User: The target is a DUF317 domain-containing protein, and the starting design is a 79-residue minibinder.

Target sequence: MATERNIRTNFAFHPPEGDGGAWHATLVSLERALREGFPDPTIGHRRSGVHEMTVLDFEIELAPDVWLDGTAAITEPDYAYITLTDVTADEAGAFAVWLRDSFAPAPDLVRFVSSLAMANGEDTSSPLPVEGDREDIGALLRRHLDAFDY

Starting design: MEKLKEDIKRDLILLVYQARMEKKTVVVARDKDEDGDDATVTFRLHPDDGNIVDVEIVLLGETYRFRANLKNEKWPKRR

How does the binder sit?

Reply: Its first helix lies across the target's strands and neighboring loops. Binder Asp11 forms a salt bridge with target Arg46, while binder Ile13, Leu14 and Tyr17 gather around target Thr83. The binder's strands meet the target loop at Gly49 and Val50, and its tail reaches target Glu59 and Asp69. All structures and binding effects here are computed predictions, not experimental measurements.

User: Each trial modifies the best design so far, called the template. What happens with Gln18 to Val and Leu70 to Gln?

Reply: The pair is expected to reduce affinity, so the start remains the template. On the helix, Gln18 hydrogen-bonds to target His51 and rests against Tyr79, while loop residue Leu70 only grazes target Asn10. Valine cannot make that hydrogen bond, but the variant has no reliable pose, and either change could be responsible.

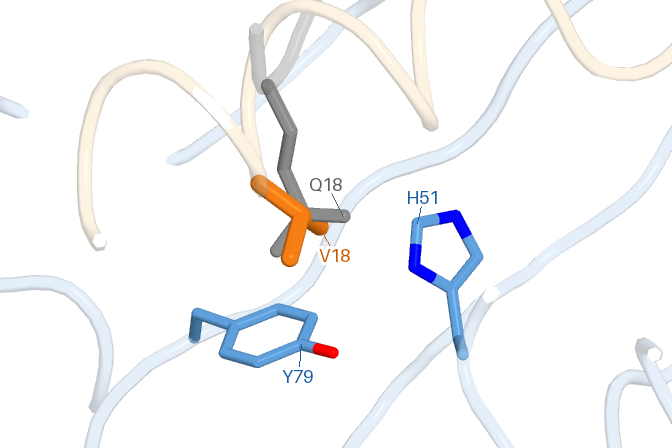
Gln18 to Val, with the old side chain gray, the new one orange, and target His51 and Tyr79 blue. Throughout, dashed lines are the polar contacts of just the one model drawn; a bond that most other predictions lack is treated as absent in the text.

User: What about Arg10 to Leu, on the helix?

Reply: Predicted binding is about the same, and the template stays. Leucine still lies against target Arg46 and removes a positive charge beside it, so that repulsion apparently costs little.

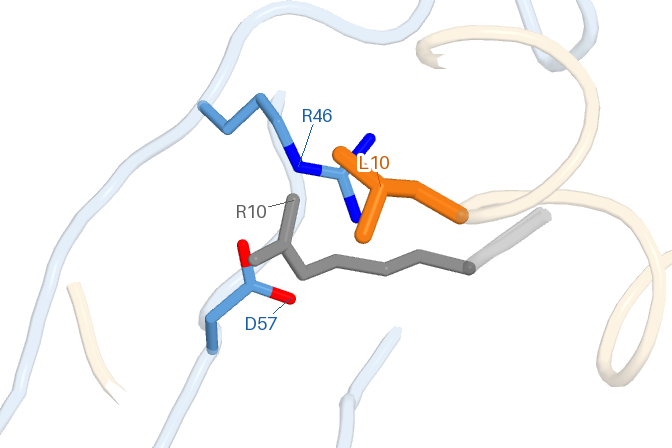
Arg10 to Leu beside target Arg46 and Asp57.

User: And Lys71 to Tyr with Arg78 to Glu, in the tail?

Reply: Expected affinity hardly moves, so neither is kept. Tyr71 retains the contact with target Tyr150 and adds Leu116. Glu78 gives up the salt bridge to target Asp57, and binder Arg79 stops packing against target Glu59. Gains and losses may cancel, or both may be minor.

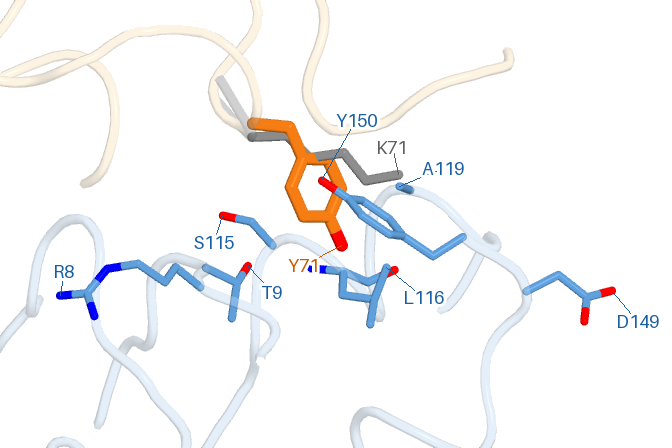
Lys71 to Tyr near target Leu116, Ala119 and Tyr150.

User: How do Arg20 to Asp and Arg30 to Ala fare?

Reply: This variant is predicted to bind more weakly and is set aside. Helix residue Arg20 leans on target Met118, whereas strand residue Arg30 only brushes target Gly49 and Val50. A short, negative aspartate may suit the area near target Glu122 poorly, though no dependable pose supports that inference.

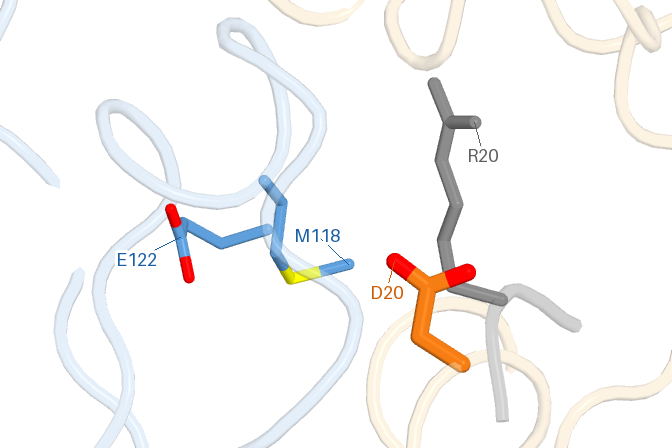
Arg20 to Asp with target Met118 and Glu122.

User: What does Asp31 to Ser do, on the first strand?

Reply: It leaves predicted affinity essentially unchanged and is not adopted. Serine turns a simple contact with target Gly49 into a hydrogen bond to its backbone. Losses elsewhere, including binder Arg78's salt bridge to target Asp57, may offset that.

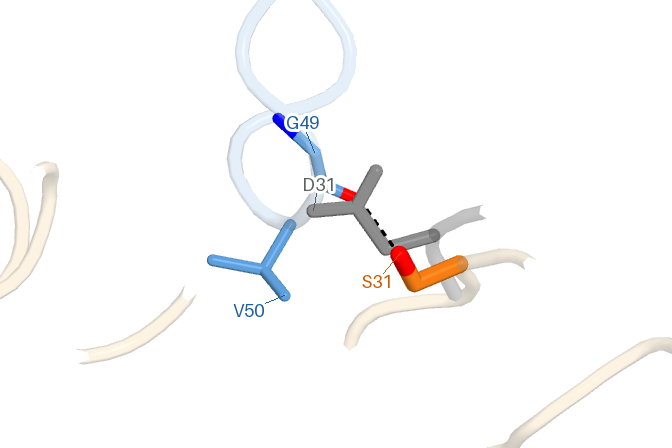
Asp31 to Ser beside target Gly49 and Val50.

User: What about Asp7 to Asn with Leu14 to Met, both on the helix?

Reply: Together they are expected to enhance affinity, and this becomes the template. Asn7 settles against target Arg46, which aspartate scarcely reaches. Met14 keeps leucine's contacts with target His51 and Tyr81 but leaves Thr83. Binder Asp31 gains a hydrogen bond to the backbone of target Gly49, while binder Gln18 loses its bond to target His51. Flexible methionine may let the helix seat better, but neither change is tested alone.

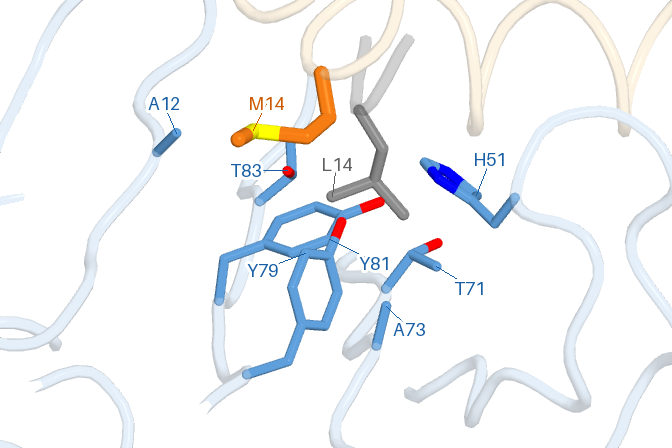
Leu14 to Met among target His51, Tyr81 and Thr83.

User: And Leu15 to Tyr?

Reply: Predicted binding is much weaker, so leucine stays. It makes a hydrophobic contact from the helix to target Val50. The tyrosine variant cannot be placed with confidence, but its ring is plausibly too bulky for that space.

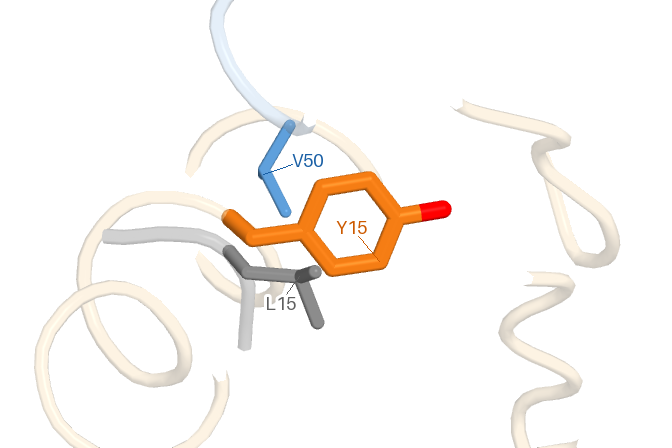
Leu15 to Tyr next to target Val50.

User: What comes of Gln18 to Lys with Gly50 to Pro?

Reply: This design is predicted to bind far more tightly, and both changes enter the template. Lys18 keeps glutamine's hydrogen bond to target Tyr79 and also lies against that residue. In a binder loop, Pro50 meets target Ala119 and Gly121, where glycine makes almost no contact. Binder Ile13 also gains target Phe11, Ser114 and Met118. Lysine's long chain and proline's rigid ring could both improve the fit.

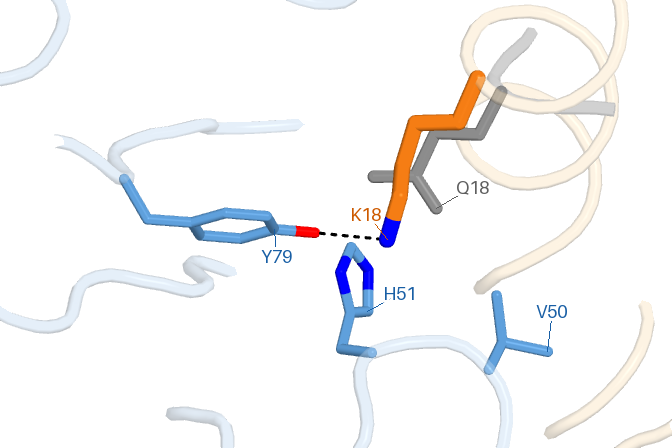
Gln18 to Lys with target Val50, His51 and Tyr79.

User: How about Asp11 to Gly and Ile13 to Leu?

Reply: The result is expected to be a much weaker binder and is dropped. In the template, Asp11 pairs with target Arg46 and hydrogen-bonds to Ser48, while Ile13 nestles among target Asn10, Phe11, Thr83 and Met118. Glycine removes the carboxylate and tends to loosen helices, but no trustworthy pose emerges, and this trial cannot separate the changes.

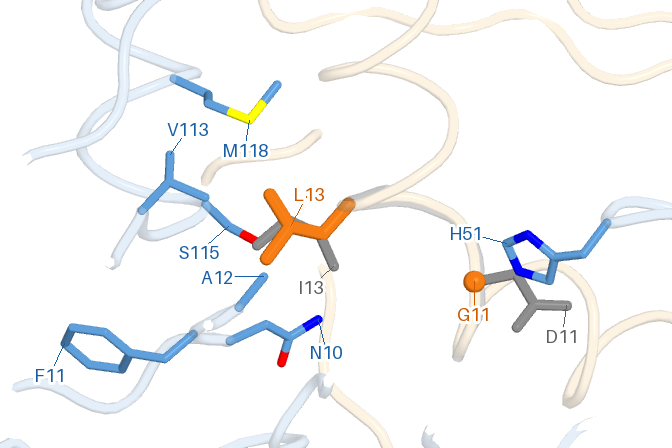
Ile13 to Leu and Asp11 to Gly near target Asn10, Phe11, His51 and Met118.

User: And Ile13 to Leu with Asp31 to Tyr?

Reply: This pair is expected to reduce affinity sharply, so the template holds. Leu13 picks up target Ala12 but loses Thr83, Ser114 and Met118. Tyr31 spreads over target Ser48, Gly49 and Val50, giving up the hydrogen bond to the Gly49 backbone. Binder Lys18 also loses its bond to target Tyr79. A large ring against that loop may shift the binder.

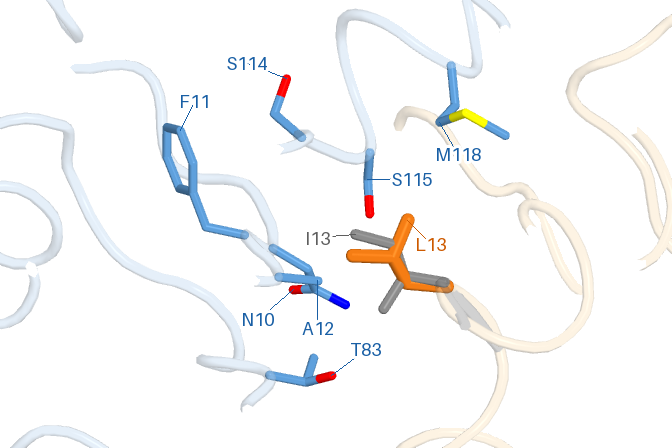
Ile13 to Leu among target Asn10, Phe11, Thr83 and Met118.

User: What does Met21 to Lys do, further along the helix?

Reply: Predicted binding is stronger, and Lys21 joins the template. Methionine only skims target Tyr81, whereas lysine forms a salt bridge with target Glu17. Binder Tyr17 also gains contact with target His14. This change stands alone, and the new charge pair is the likeliest reason it helps.

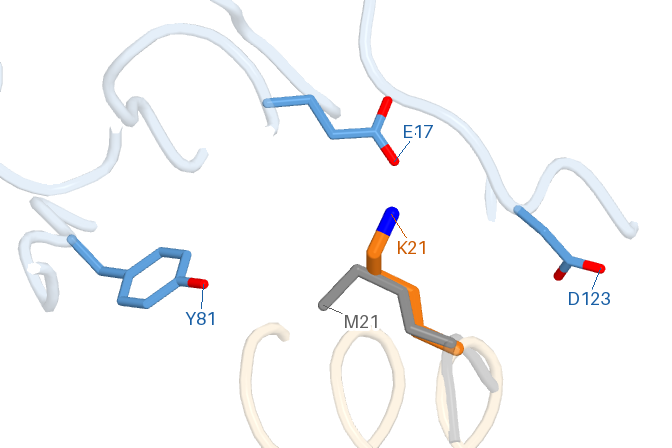
Met21 to Lys with target Glu17, Tyr81 and Asp123.

User: What about Arg78 to Tyr?

Reply: Affinity is predicted to be similar, so arginine stays. Arg78 touches target Glu59 and makes a backbone hydrogen bond with Asp69, while tyrosine finds no lasting partner. Binder Arg10 gains a salt bridge to target Asp57, which may compensate, or this tail position may matter little.

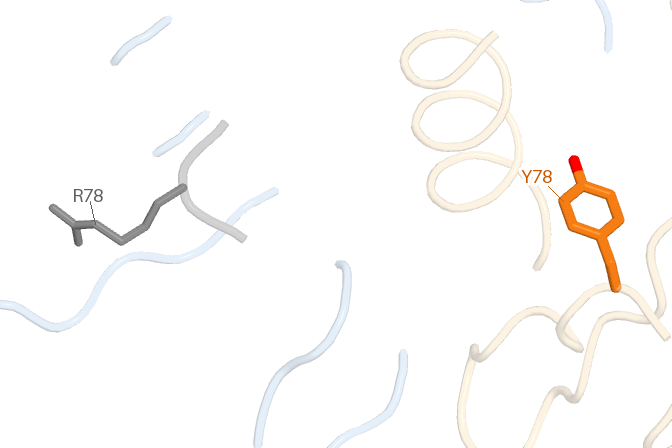
Arg78 to Tyr, with the old binder laid onto the new pose and no target residue close enough to draw.

User: And Arg20 to Lys together with Arg78 to Tyr?

Reply: That combination is predicted to bind more weakly and is not kept. Arg20 forms a salt bridge with target Asp123 and hydrogen-bonds to the backbones of Met118 and Glu122. Lysine stays in contact but loses those polar links. Since Tyr78 alone is neutral, position 20 is the likely cause, perhaps because arginine's broad guanidinium group can engage several partners at once.

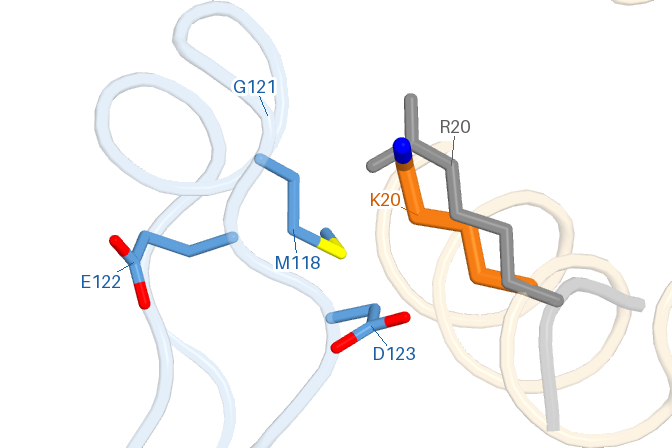
Arg20 to Lys beside target Met118, Glu122 and Asp123.

User: How does Leu70 to Met fare?

Reply: No real difference in affinity is expected, and the template keeps leucine. From this binder loop, either side chain covers target Ser115, Met118 and Ala119, suggesting that similar hydrophobic bulk serves equally well.

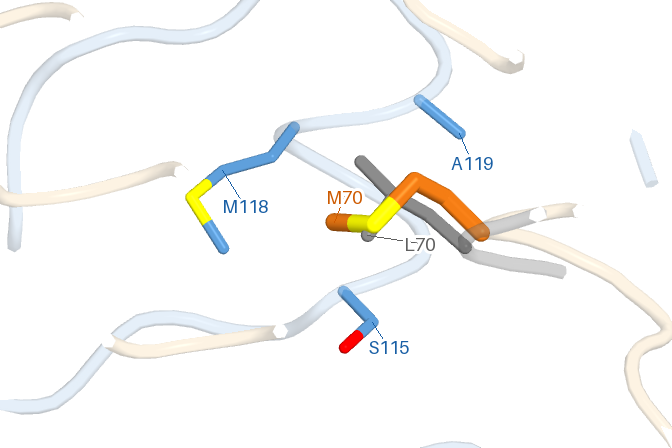
Leu70 to Met against target Ser115, Met118 and Ala119.

User: What happens with Tyr17 to His and Arg20 to Pro?

Reply: Predicted binding is far weaker, and both are discarded. Tyr17 hydrogen-bonds to target His14 and Ser125 and rests on Val113 and Met118. The smaller histidine keeps only Met118 and bonds to target Tyr81 instead. Pro20 loses arginine's whole network and probably distorts the helix, so both changes may contribute.

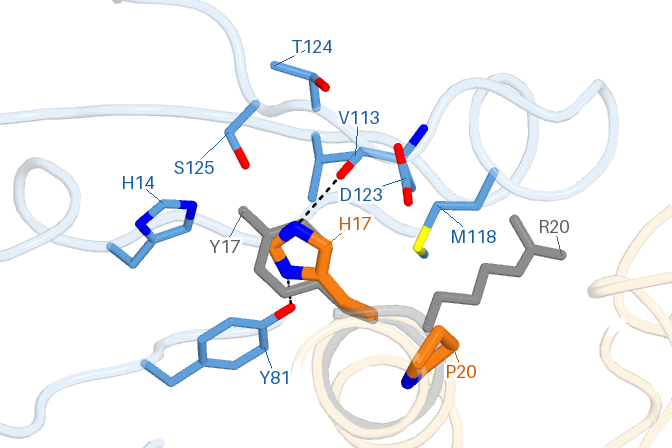
Tyr17 to His and Arg20 to Pro near target His14, Tyr81, Met118 and Asp123.

User: What about Ile13 to Leu with Leu15 to Val?

Reply: This variant is predicted to bind about as tightly as the template, which stays. Val15 still reaches target Val50. Leu13 loses target Thr83 and Met118 but holds its other neighbors. Leucine's tolerance here suggests that Gly11 and Tyr31 drive the earlier losses, although the template differs.

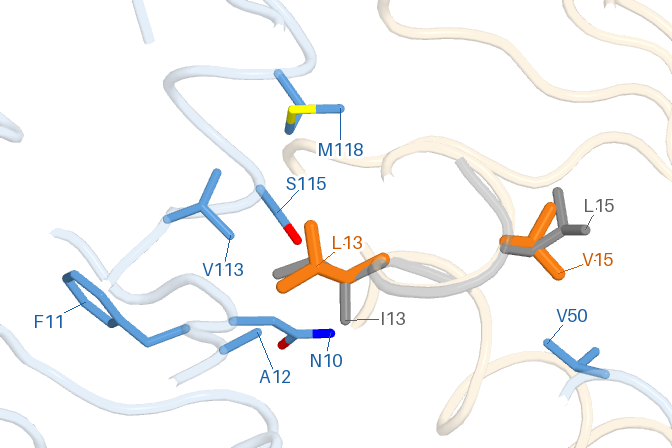
Ile13 to Leu and Leu15 to Val with target Asn10, Phe11, Val50 and Ser115.

User: And Asn7 to Tyr with Ala29 to Ser?

Reply: Expected affinity is about level, so neither is carried forward. Tyr7 meets target Arg46 as asparagine does, and strand residue Ser29 sits on target Gly49 as alanine does. Neither new hydroxyl finds a hydrogen bond to the target.

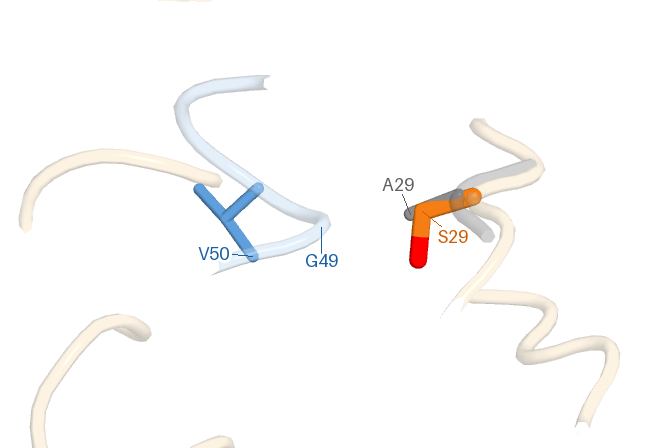
Ala29 to Ser beside target Gly49 and Val50.

User: How do Lys9 to Tyr and Asp11 to His fare?

Reply: They are expected to make a much weaker binder, leaving the template in place. Either residue at helix position 9 hardly reaches target Asn10. His11 abandons aspartate's links to target Arg46 and Ser48 for contacts with Val55 and Tyr81, and binder Ile13 loses target Asn10 and Met118. As with glycine, the missing carboxylate is a likely cause, though it is never removed alone.

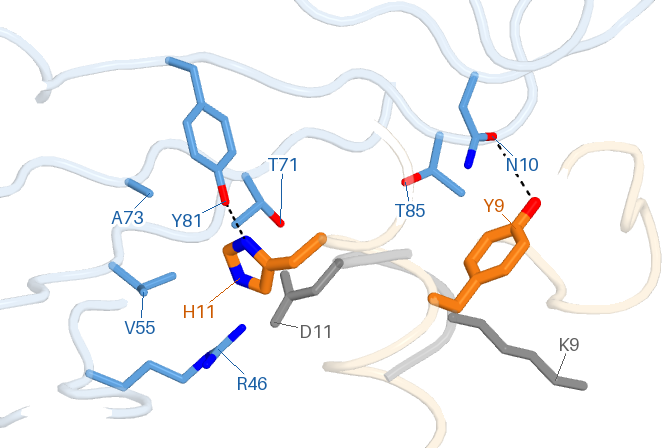
Asp11 to His and Lys9 to Tyr near target Asn10, Arg46, Val55 and Tyr81.

User: Which design is best overall?

Reply: It combines Asp7 to Asn, Leu14 to Met, Gln18 to Lys, Met21 to Lys and Gly50 to Pro. It is predicted to bind far more tightly than the start, with a confidently modelled interface.

Final design: MEKLKENIKRDLIMLVYKARKEKKTVVVARDKDEDGDDATVTFRLHPDDPNIVDVEIVLLGETYRFRANLKNEKWPKRR

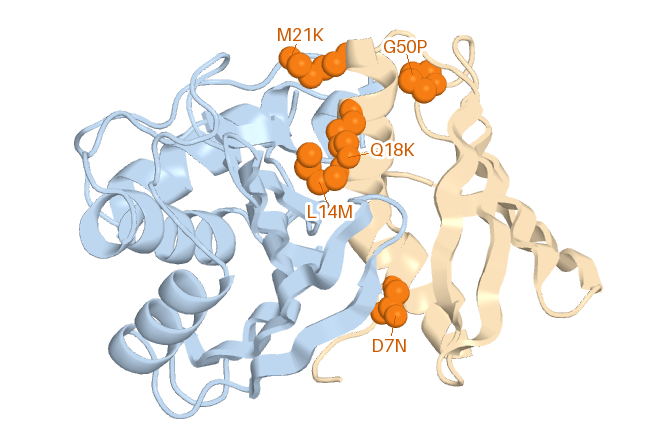
The whole final complex, with the target pale blue, the binder pale orange and side chains that differ from the start as orange spheres.

User: What does this target want from a binder?

Reply: The predictions favor a helix with a hydrophobic middle and well-placed charges. Binder Ile13, Met14 and Tyr17 supply the central packing, with leucine or valine at 15 against target Val50. Around them, binder Asp11 pairs with target Arg46, Arg20 with target Asp123, and Lys21 with target Glu17. Binder Lys18 against target Tyr79 and Pro50 against target Ala119 are favored together, as are binder Asn7 and Met14. Binder positions 10, 70, 71 and 78 appear more forgiving.

The predictions disfavor tyrosine at binder position 15 and probably at 31, both facing the target's Gly49 and Val50 loop. Paired changes also argue against removing the acid at 11, shrinking Tyr17, or replacing Arg20, even with lysine.